# Shaping a minibinder against ferrous iron transport protein A

Our target is ferrous iron transport protein A from Rhodobacterales.

Target sequence: MSQFRLTQSAGSTASDGHCPLAKAQVGTRYFIHSLGDNFENRLELMAAGLAPDQEIDVLSVCQRRHCVVACGPIRAAIGADLAHCVTLRACDVRGEASS

Starting minibinder: SLEESAKKYEGLSAKELAREILKEYGLPEKYEEIAAEAAETMLKLRNSSILTVRAEKKNGELIPEVSPKKKGEEISIELIALVIASLIIEFEKQ

Predicted complex (target, then binder):
């Protein structure tokens, strides 16, 4: 019998509508919410053509290895450390939220 | 599977890798040279924290773009293949 109780919301990232790229669902469209707080990482991601509010498709995710995203004409393999810092928001997952 | 693809790609030159990618993803042979060029560049830069390739319709060529270099984990060859294949697929859609 498990006595472990997780009092934190299991969907805390989902309740905000944001999730890290490393935990995104493959095959789902997202908007980039944030490139993270590290200035140098943001510059690298922007130089690669990634910016907040851009629509992306997630092609592959891995918590320990590179994630792959599609952003318009760009395909990017993004290292795990950066993928944990990049956050996404769903494009239309919350259509039912106003009820 | 990506694991089976990794074994298939092991030890291949960029040109051999390009041919295997096109074969595995069912893509036209006419993309062999472009895929090989992209593969060669991506293999040189496998230790990048970010590695990008653009599908651009200017002059009908893929343009590999390299993000600023920062040492990181080595990008697996099967992910390189996924990147290249997905770009060619998008390029085919036009």
């Amino acid at each position: 019998m498990s006595q472990f109780r997780l009092t934190q919301s299991a969907g805390s990232t989902a309740s905000d509508g944001h999730c890290p790229l490393a935990k995104a669902q493959v095959g789902t469209r997202y908007f980039i919410h944030s490139l993270g707080d590290n200035f140098e990482n943001r510059l690298e991601l922007m130089a690669a053509g990634l910016a907040p509010d851009q629509e992306i498709d997630v092609l592959s995710v891995c918590q320990r290895r590179h994630c792959v995203v599609a952003c318009g004409p760009i395909r990017a393999a993004i290292g795990a450390d950066l993928a944990h810092c990049v956050t996404l928001r769903a494009c239309d997952v919350r259509g039912e939220a106003s009820s | 599977s990506l694991e089976e693809s990794a074994k298939k790609y092991e030890g291949l030159s960029a040109k051999e890798l390009a041919r295997e990618i096109l074969k595995e993803y069912g893509l036209p042979e006419k993309y062999e040279e472009i895929a090989a060029e992209a593969a060669e560049t991506m293999l040189k830069l496998r230790n990048s924290s970010i590695l990008t390739v653009r599908a651009e319709k200017k002059n009908g060529e893929l343009i590999p773009e390299v993000s600023p270099k920062k040492k990181g984990e080595e990008i697996s060859i099967e992910l390189i293949a996924l990147v290249i294949a997905s770009l060619i697929i998008e390029f085919e859609k036009q």

All structures and binding effects here are computed rather than measured, so they may be mistaken.

## 1. L87F/E90R

Compared with the starting design, L87F/E90R ranks far lower for predicted binding. In the binder's fourth helix, Leu87 originally rests against target Arg75, while Glu90 forms a salt bridge with it. The candidate cannot be placed reliably on the target. Facing arginine with another positive charge is a plausible cause, but the bulkier phenylalanine may contribute too.

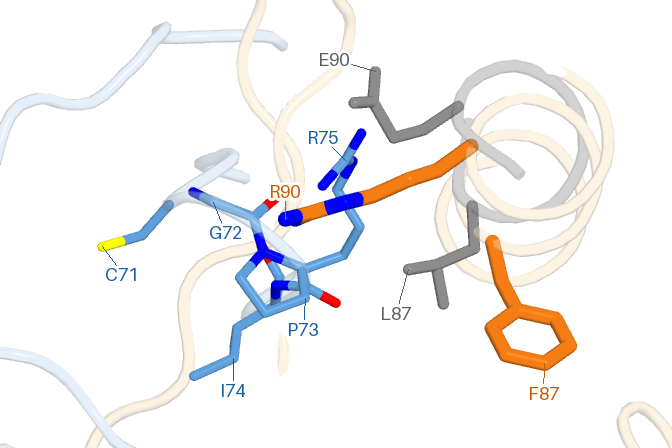
L87F/E90R laid onto the earlier pose near target Pro73, Ile74 and Arg75, with old side chains gray, new ones orange and target residues blue. Throughout, dashed lines are the polar contacts of just the one model drawn; a bond that most other predictions lack is treated as absent in the text.

## 2. L51R

Predicted affinity following L51R turns out far lower. Leu51, in the binder's first strand, makes a backbone hydrogen bond with the backbone of target Ala77. With arginine, no dependable binding arrangement emerges. Perhaps a long, charged side chain disturbs this strand pairing. We keep the starting design.

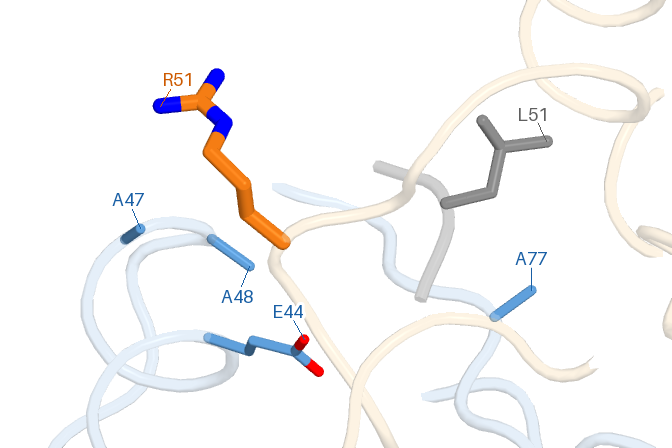
L51R laid onto the earlier pose, with target Glu44, Ala47, Ala48 and Ala77.

## 3. S76P

The interface with S76P is predicted to be far better than the starting one. Binder Ser76, in a loop, only grazes target Arg65, whereas proline settles against Arg65 and His66. Elsewhere, binder Ile50 gains contact with target Ala48 and Ile78, and binder Arg54 with target Pro73. The proline ring may both supply packing surface and stiffen the loop. We carry S76P forward.

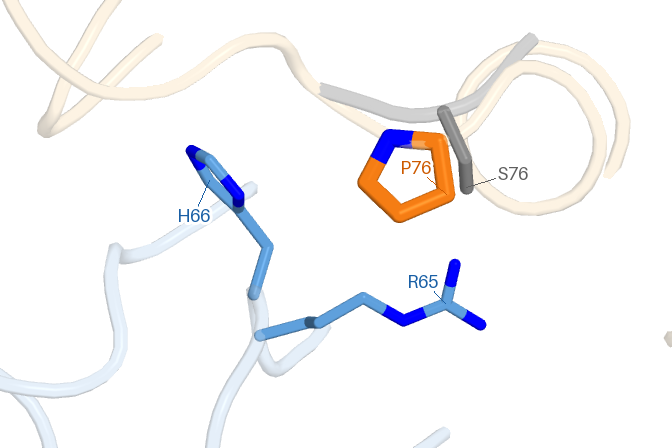
S76P beside target Arg65 and His66.

## 4. L51K

Here is the prediction for L51K: binding is sharply down from the best design so far. Where binder Leu51 pairs with the backbone of target Ala77, lysine leaves us without a trustworthy pose. Both positive replacements fare alike, suggesting that this side chain matters even though the contact runs through the backbone.

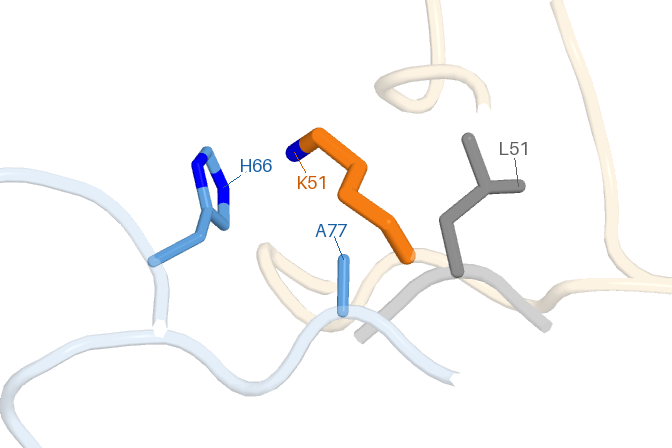
L51K with target His66 and Ala77.

## 5. K69L/L82R

Next comes K69L/L82R, and modelled affinity worsens. Binder loop position 69 shifts its contact from target Ala47 to Ala48. In the fourth helix, Leu82 lies against target Leu59 and Val68; arginine keeps Leu59 and hydrogen-bonds to its backbone, but gives up Val68. Binder Ile50 also loses target Ala48 and Ile78. Lost nonpolar packing may outweigh the new bond, though we cannot separate the two changes. Neither is kept.

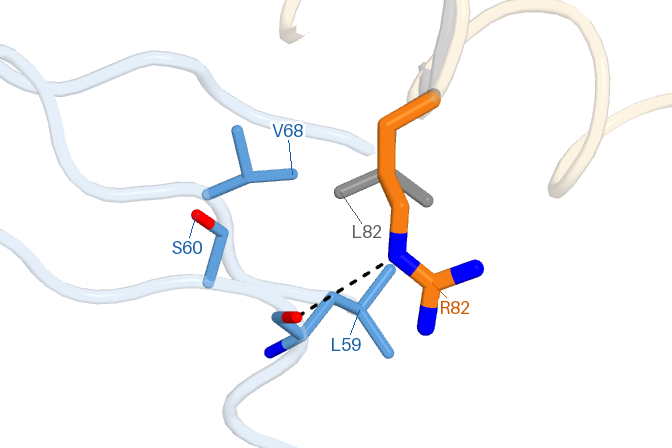
L82R with target Leu59, Ser60 and Val68.

## 6. E73P

If we make E73P, the candidate is expected to outperform the best design so far. Binder Glu73, in a loop, scarcely reaches target His66, while proline sits against it. The gain comes even though binder Ile50 loses contact with target Ala48 and Ile78. Again, a ring that packs and restrains the loop could explain it. We now carry both prolines.

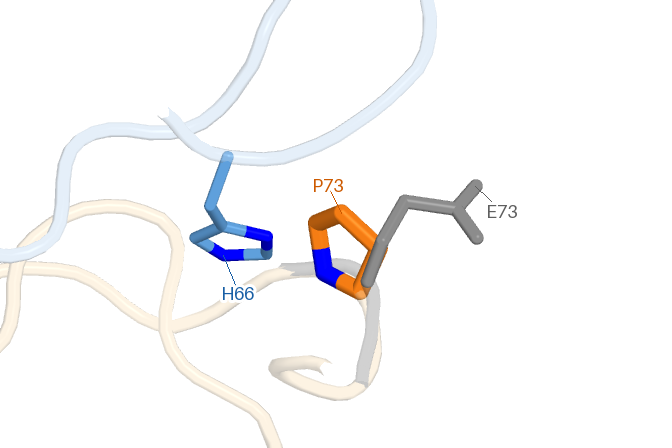
E73P beside target His66.

## 7. E92L

Set against the best design so far, E92L ranks about equally for predicted binding. Position 92 lies near the end of the binder's fourth helix, where neither glutamate nor leucine makes lasting contact with the target. The added nonpolar surface apparently finds no partner, and Glu92 stays.

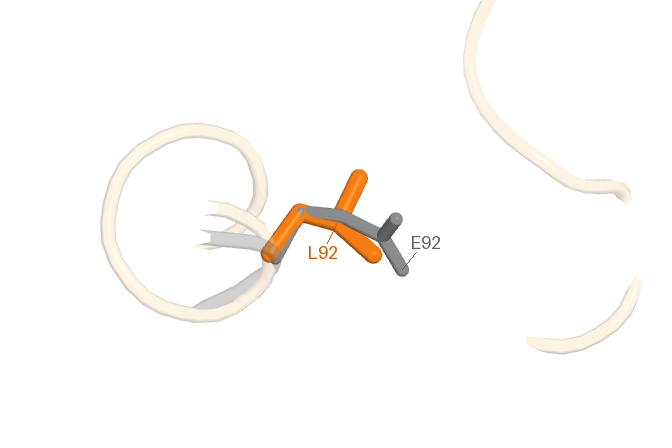
E92L, with no target residue close enough to draw.

## 8. S49F

Computed affinity after S49F comes out much lower. This binder loop position retains its backbone hydrogen bond to target Gly79, and phenylalanine adds contact with target Leu82. Binder Thr52 also picks up target Ala76. These contacts do not explain the drop, and we keep serine.

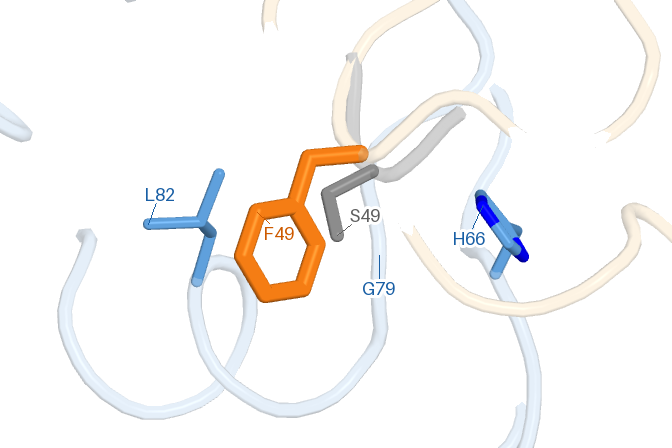
S49F with target His66, Gly79 and Leu82.

## 9. P76M/L79S

With P76M/L79S, the modelled interface is far worse than that of the best design so far. Binder Met76 keeps target Arg65 but trades His66 for Cys62. In the fourth helix, Leu79 nestles against target His66 and Val68, which serine only brushes.

Target His66 also loses its contact with binder Pro73 and its hydrogen bond from the backbone of binder Ser48. Despite gains elsewhere, including a salt bridge between binder Lys70 and target Glu40, the fit around His66 seems to unravel. Either change could be responsible.

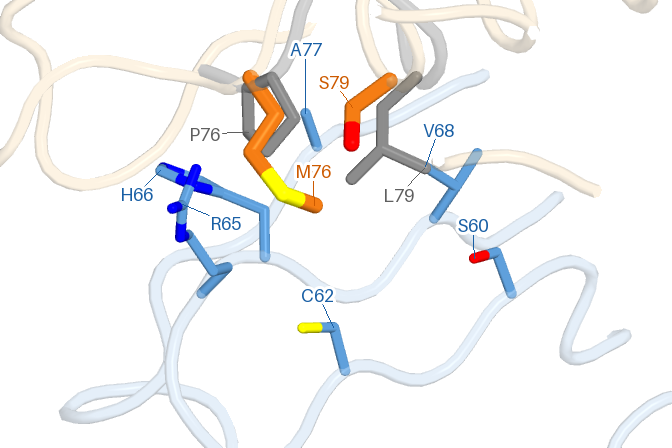
P76M/L79S with target Cys62, Arg65, His66 and Val68.

## 10. S49G

The call for S49G is that predicted binding falls steeply. The backbone bond to target Gly79 survives, while binder Thr52 gains target Ala76 and binder Ser86 stops packing against target Arg75. Glycine may loosen the loop. Since phenylalanine also fares poorly, we can infer a preference for serine's small, polar side chain.

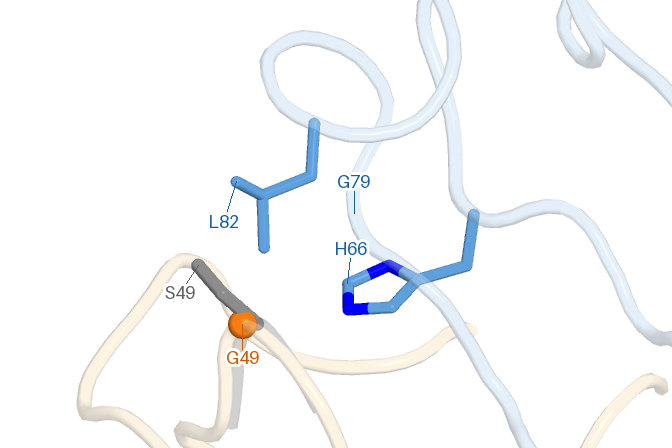
S49G with target His66, Gly79 and Leu82.

## 11. E74S

We turn to E74S, and predicted affinity is roughly maintained. Glutamate and serine alike only skim target His66 from this binder loop position. The charge here appears to contribute little, and we leave Glu74 in place.

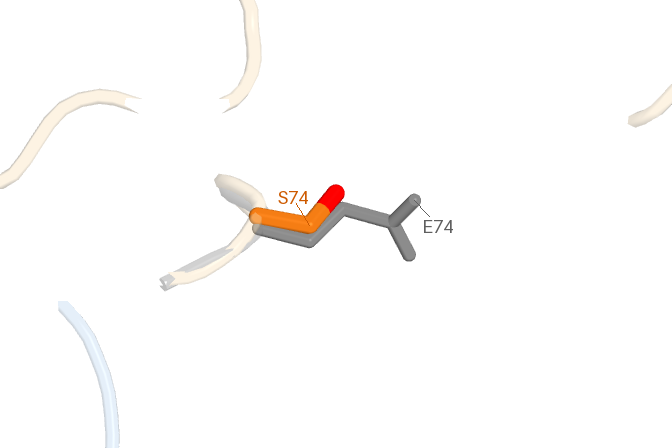
E74S, with no target residue near enough to show.

## 12. L2F

If L2F goes ahead, we expect it to roughly match the best design so far. Leu2, in the binder's first helix, has only a glancing contact with target Ser60, and phenylalanine has no persistent contact at all. The position looks peripheral, and the change is not kept.

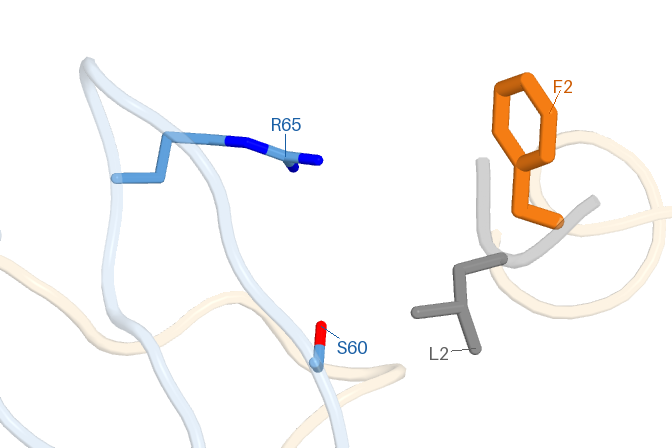
L2F with target Ser60 and Arg65.

## 13. R54Y/L79D

Benchmarked against the best design so far, R54Y/L79D ranks far lower for predicted binding. On the binder's strand, tyrosine preserves Arg54's contact with target Ile74. In the helix, Asp79 keeps target Val68 but loses His66, and binder Pro73 loses His66 too. A short, charged side chain probably suits this patch less well than leucine. That echoes L79S, although neither replacement is tested alone.

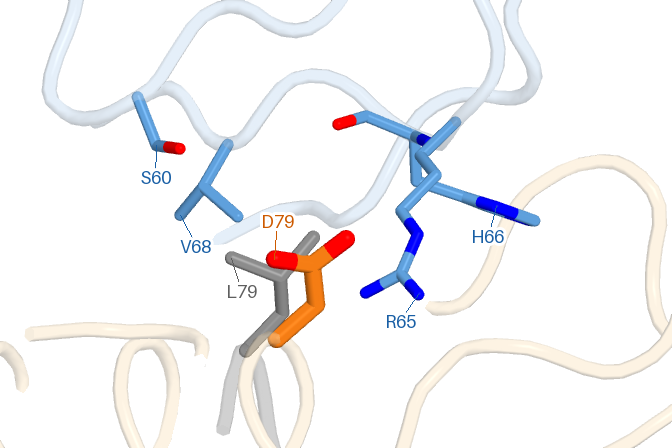
L79D with target Ser60, Arg65, His66 and Val68.

## 14. L82F

Modelled affinity following L82F turns out far lower. Like leucine, phenylalanine at binder position 82 touches target Leu59 and Val68, so the contacts alone offer no explanation. Taken with the earlier arginine candidate, the result suggests a site that fits leucine's size and shape, where being hydrophobic is not enough.

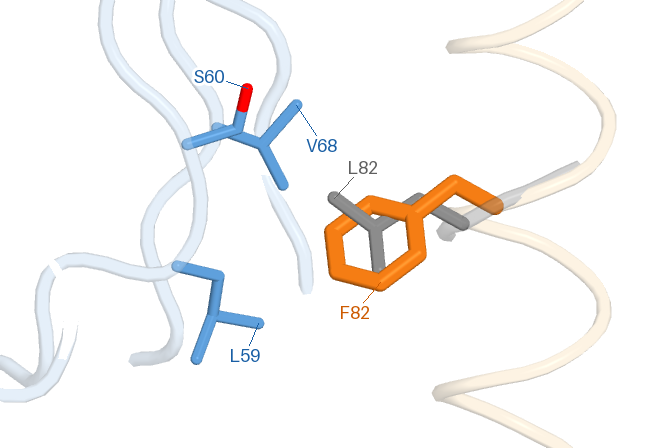
L82F with target Leu59, Ser60 and Val68.

## 15. R54D/S86D

For R54D/S86D, the interface is predicted to be much poorer than that of the best design so far. Binder Arg54 leans on target Ile74, which the shorter aspartate hardly reaches. In the fourth helix, Asp86 replaces serine's hydrogen bond to target Arg75 with a salt bridge and adds contact with target Leu59. Lost strand packing or the cost of burying a charge might outweigh that bridge; we cannot tell which.

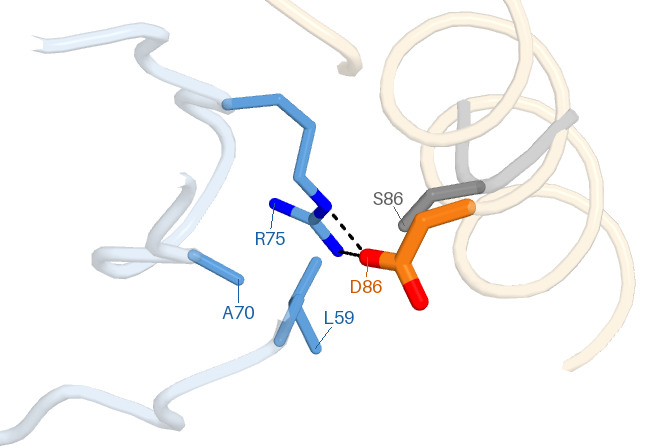
S86D with target Leu59, Ala70 and Arg75.

## 16. K69Q/V83Q

Here is the prediction for K69Q/V83Q: binding is up. In the binder's loop, Lys69 touches target Ala48, whereas glutamine spreads across Glu44, Ala47 and Ala48. In the helix, Val83 rests on target Val68 and Arg75; glutamine leaves Val68, lies against Arg75 and Ala77, and hydrogen-bonds to the Arg75 backbone.

Binder Ser49 gains a hydrogen bond to target Glu44, and binder Ile50 and Thr52 add packing, though binder Pro76 loses target His66. Glutamine's reach and neutral amide may suit both sites, but neither change can take sole credit. We keep both.

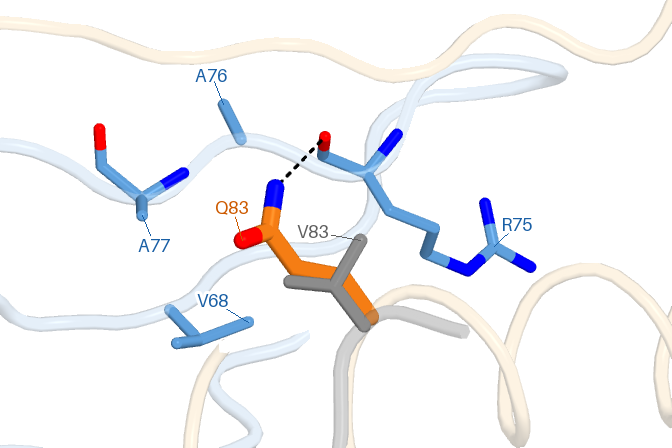
V83Q with target Val68, Arg75, Ala76 and Ala77.

## What this target wants from a binder

The best design overall carries K69Q/E73P/S76P/V83Q. It is predicted to bind far better than the start, and its interface is modelled with confidence.

Final sequence: SLEESAKKYEGLSAKELAREILKEYGLPEKYEEIAAEAAETMLKLRNSSILTVRAEKKNGELIPEVSPQKKGPEIPIELIALQIASLIIEFEKQ

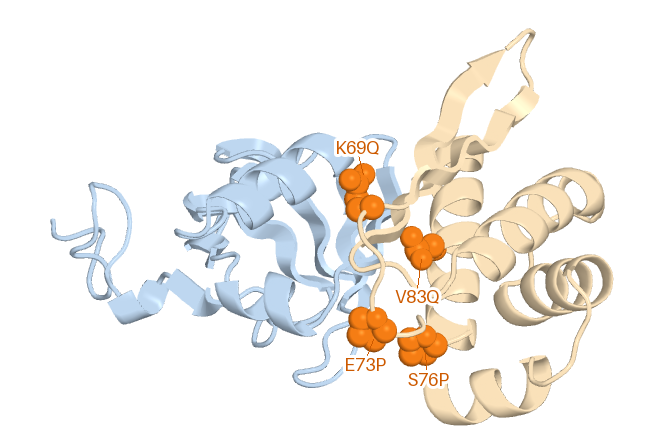
The final complex, with the target pale blue, the binder pale orange and the changed side chains as orange spheres.

The predictions favor a binder whose backbone at Ser49, Leu51, Val53 and Ala55 pairs with target Gly79, Ala77, Arg75 and Pro73, respectively. Along that stretch, they favor serine at 49 and leucine at 51, with Ile50, Thr52 and Arg54 supplying packing.

In the binder's loop, they favor prolines at 73 and 76, beside target His66 and Arg65. In its fourth helix, they favor leucines at 79 and 82 over the patch around target Val68, while Glu78 and Glu90 form salt bridges with target Arg65 and Arg75, and Ser86 hydrogen-bonds to the latter. Glutamines at binder positions 69 and 83 are favored as a pair.

The predictions argue against positive charge at binder position 51, glycine or phenylalanine at 49, and phenylalanine at 82. From paired changes, they more tentatively disfavor short polar residues at 79, arginine at 82 or 90, and aspartate at 54 or 86. Overall, they favor preserving the strand pairing and leucine packing while adding contacts around them.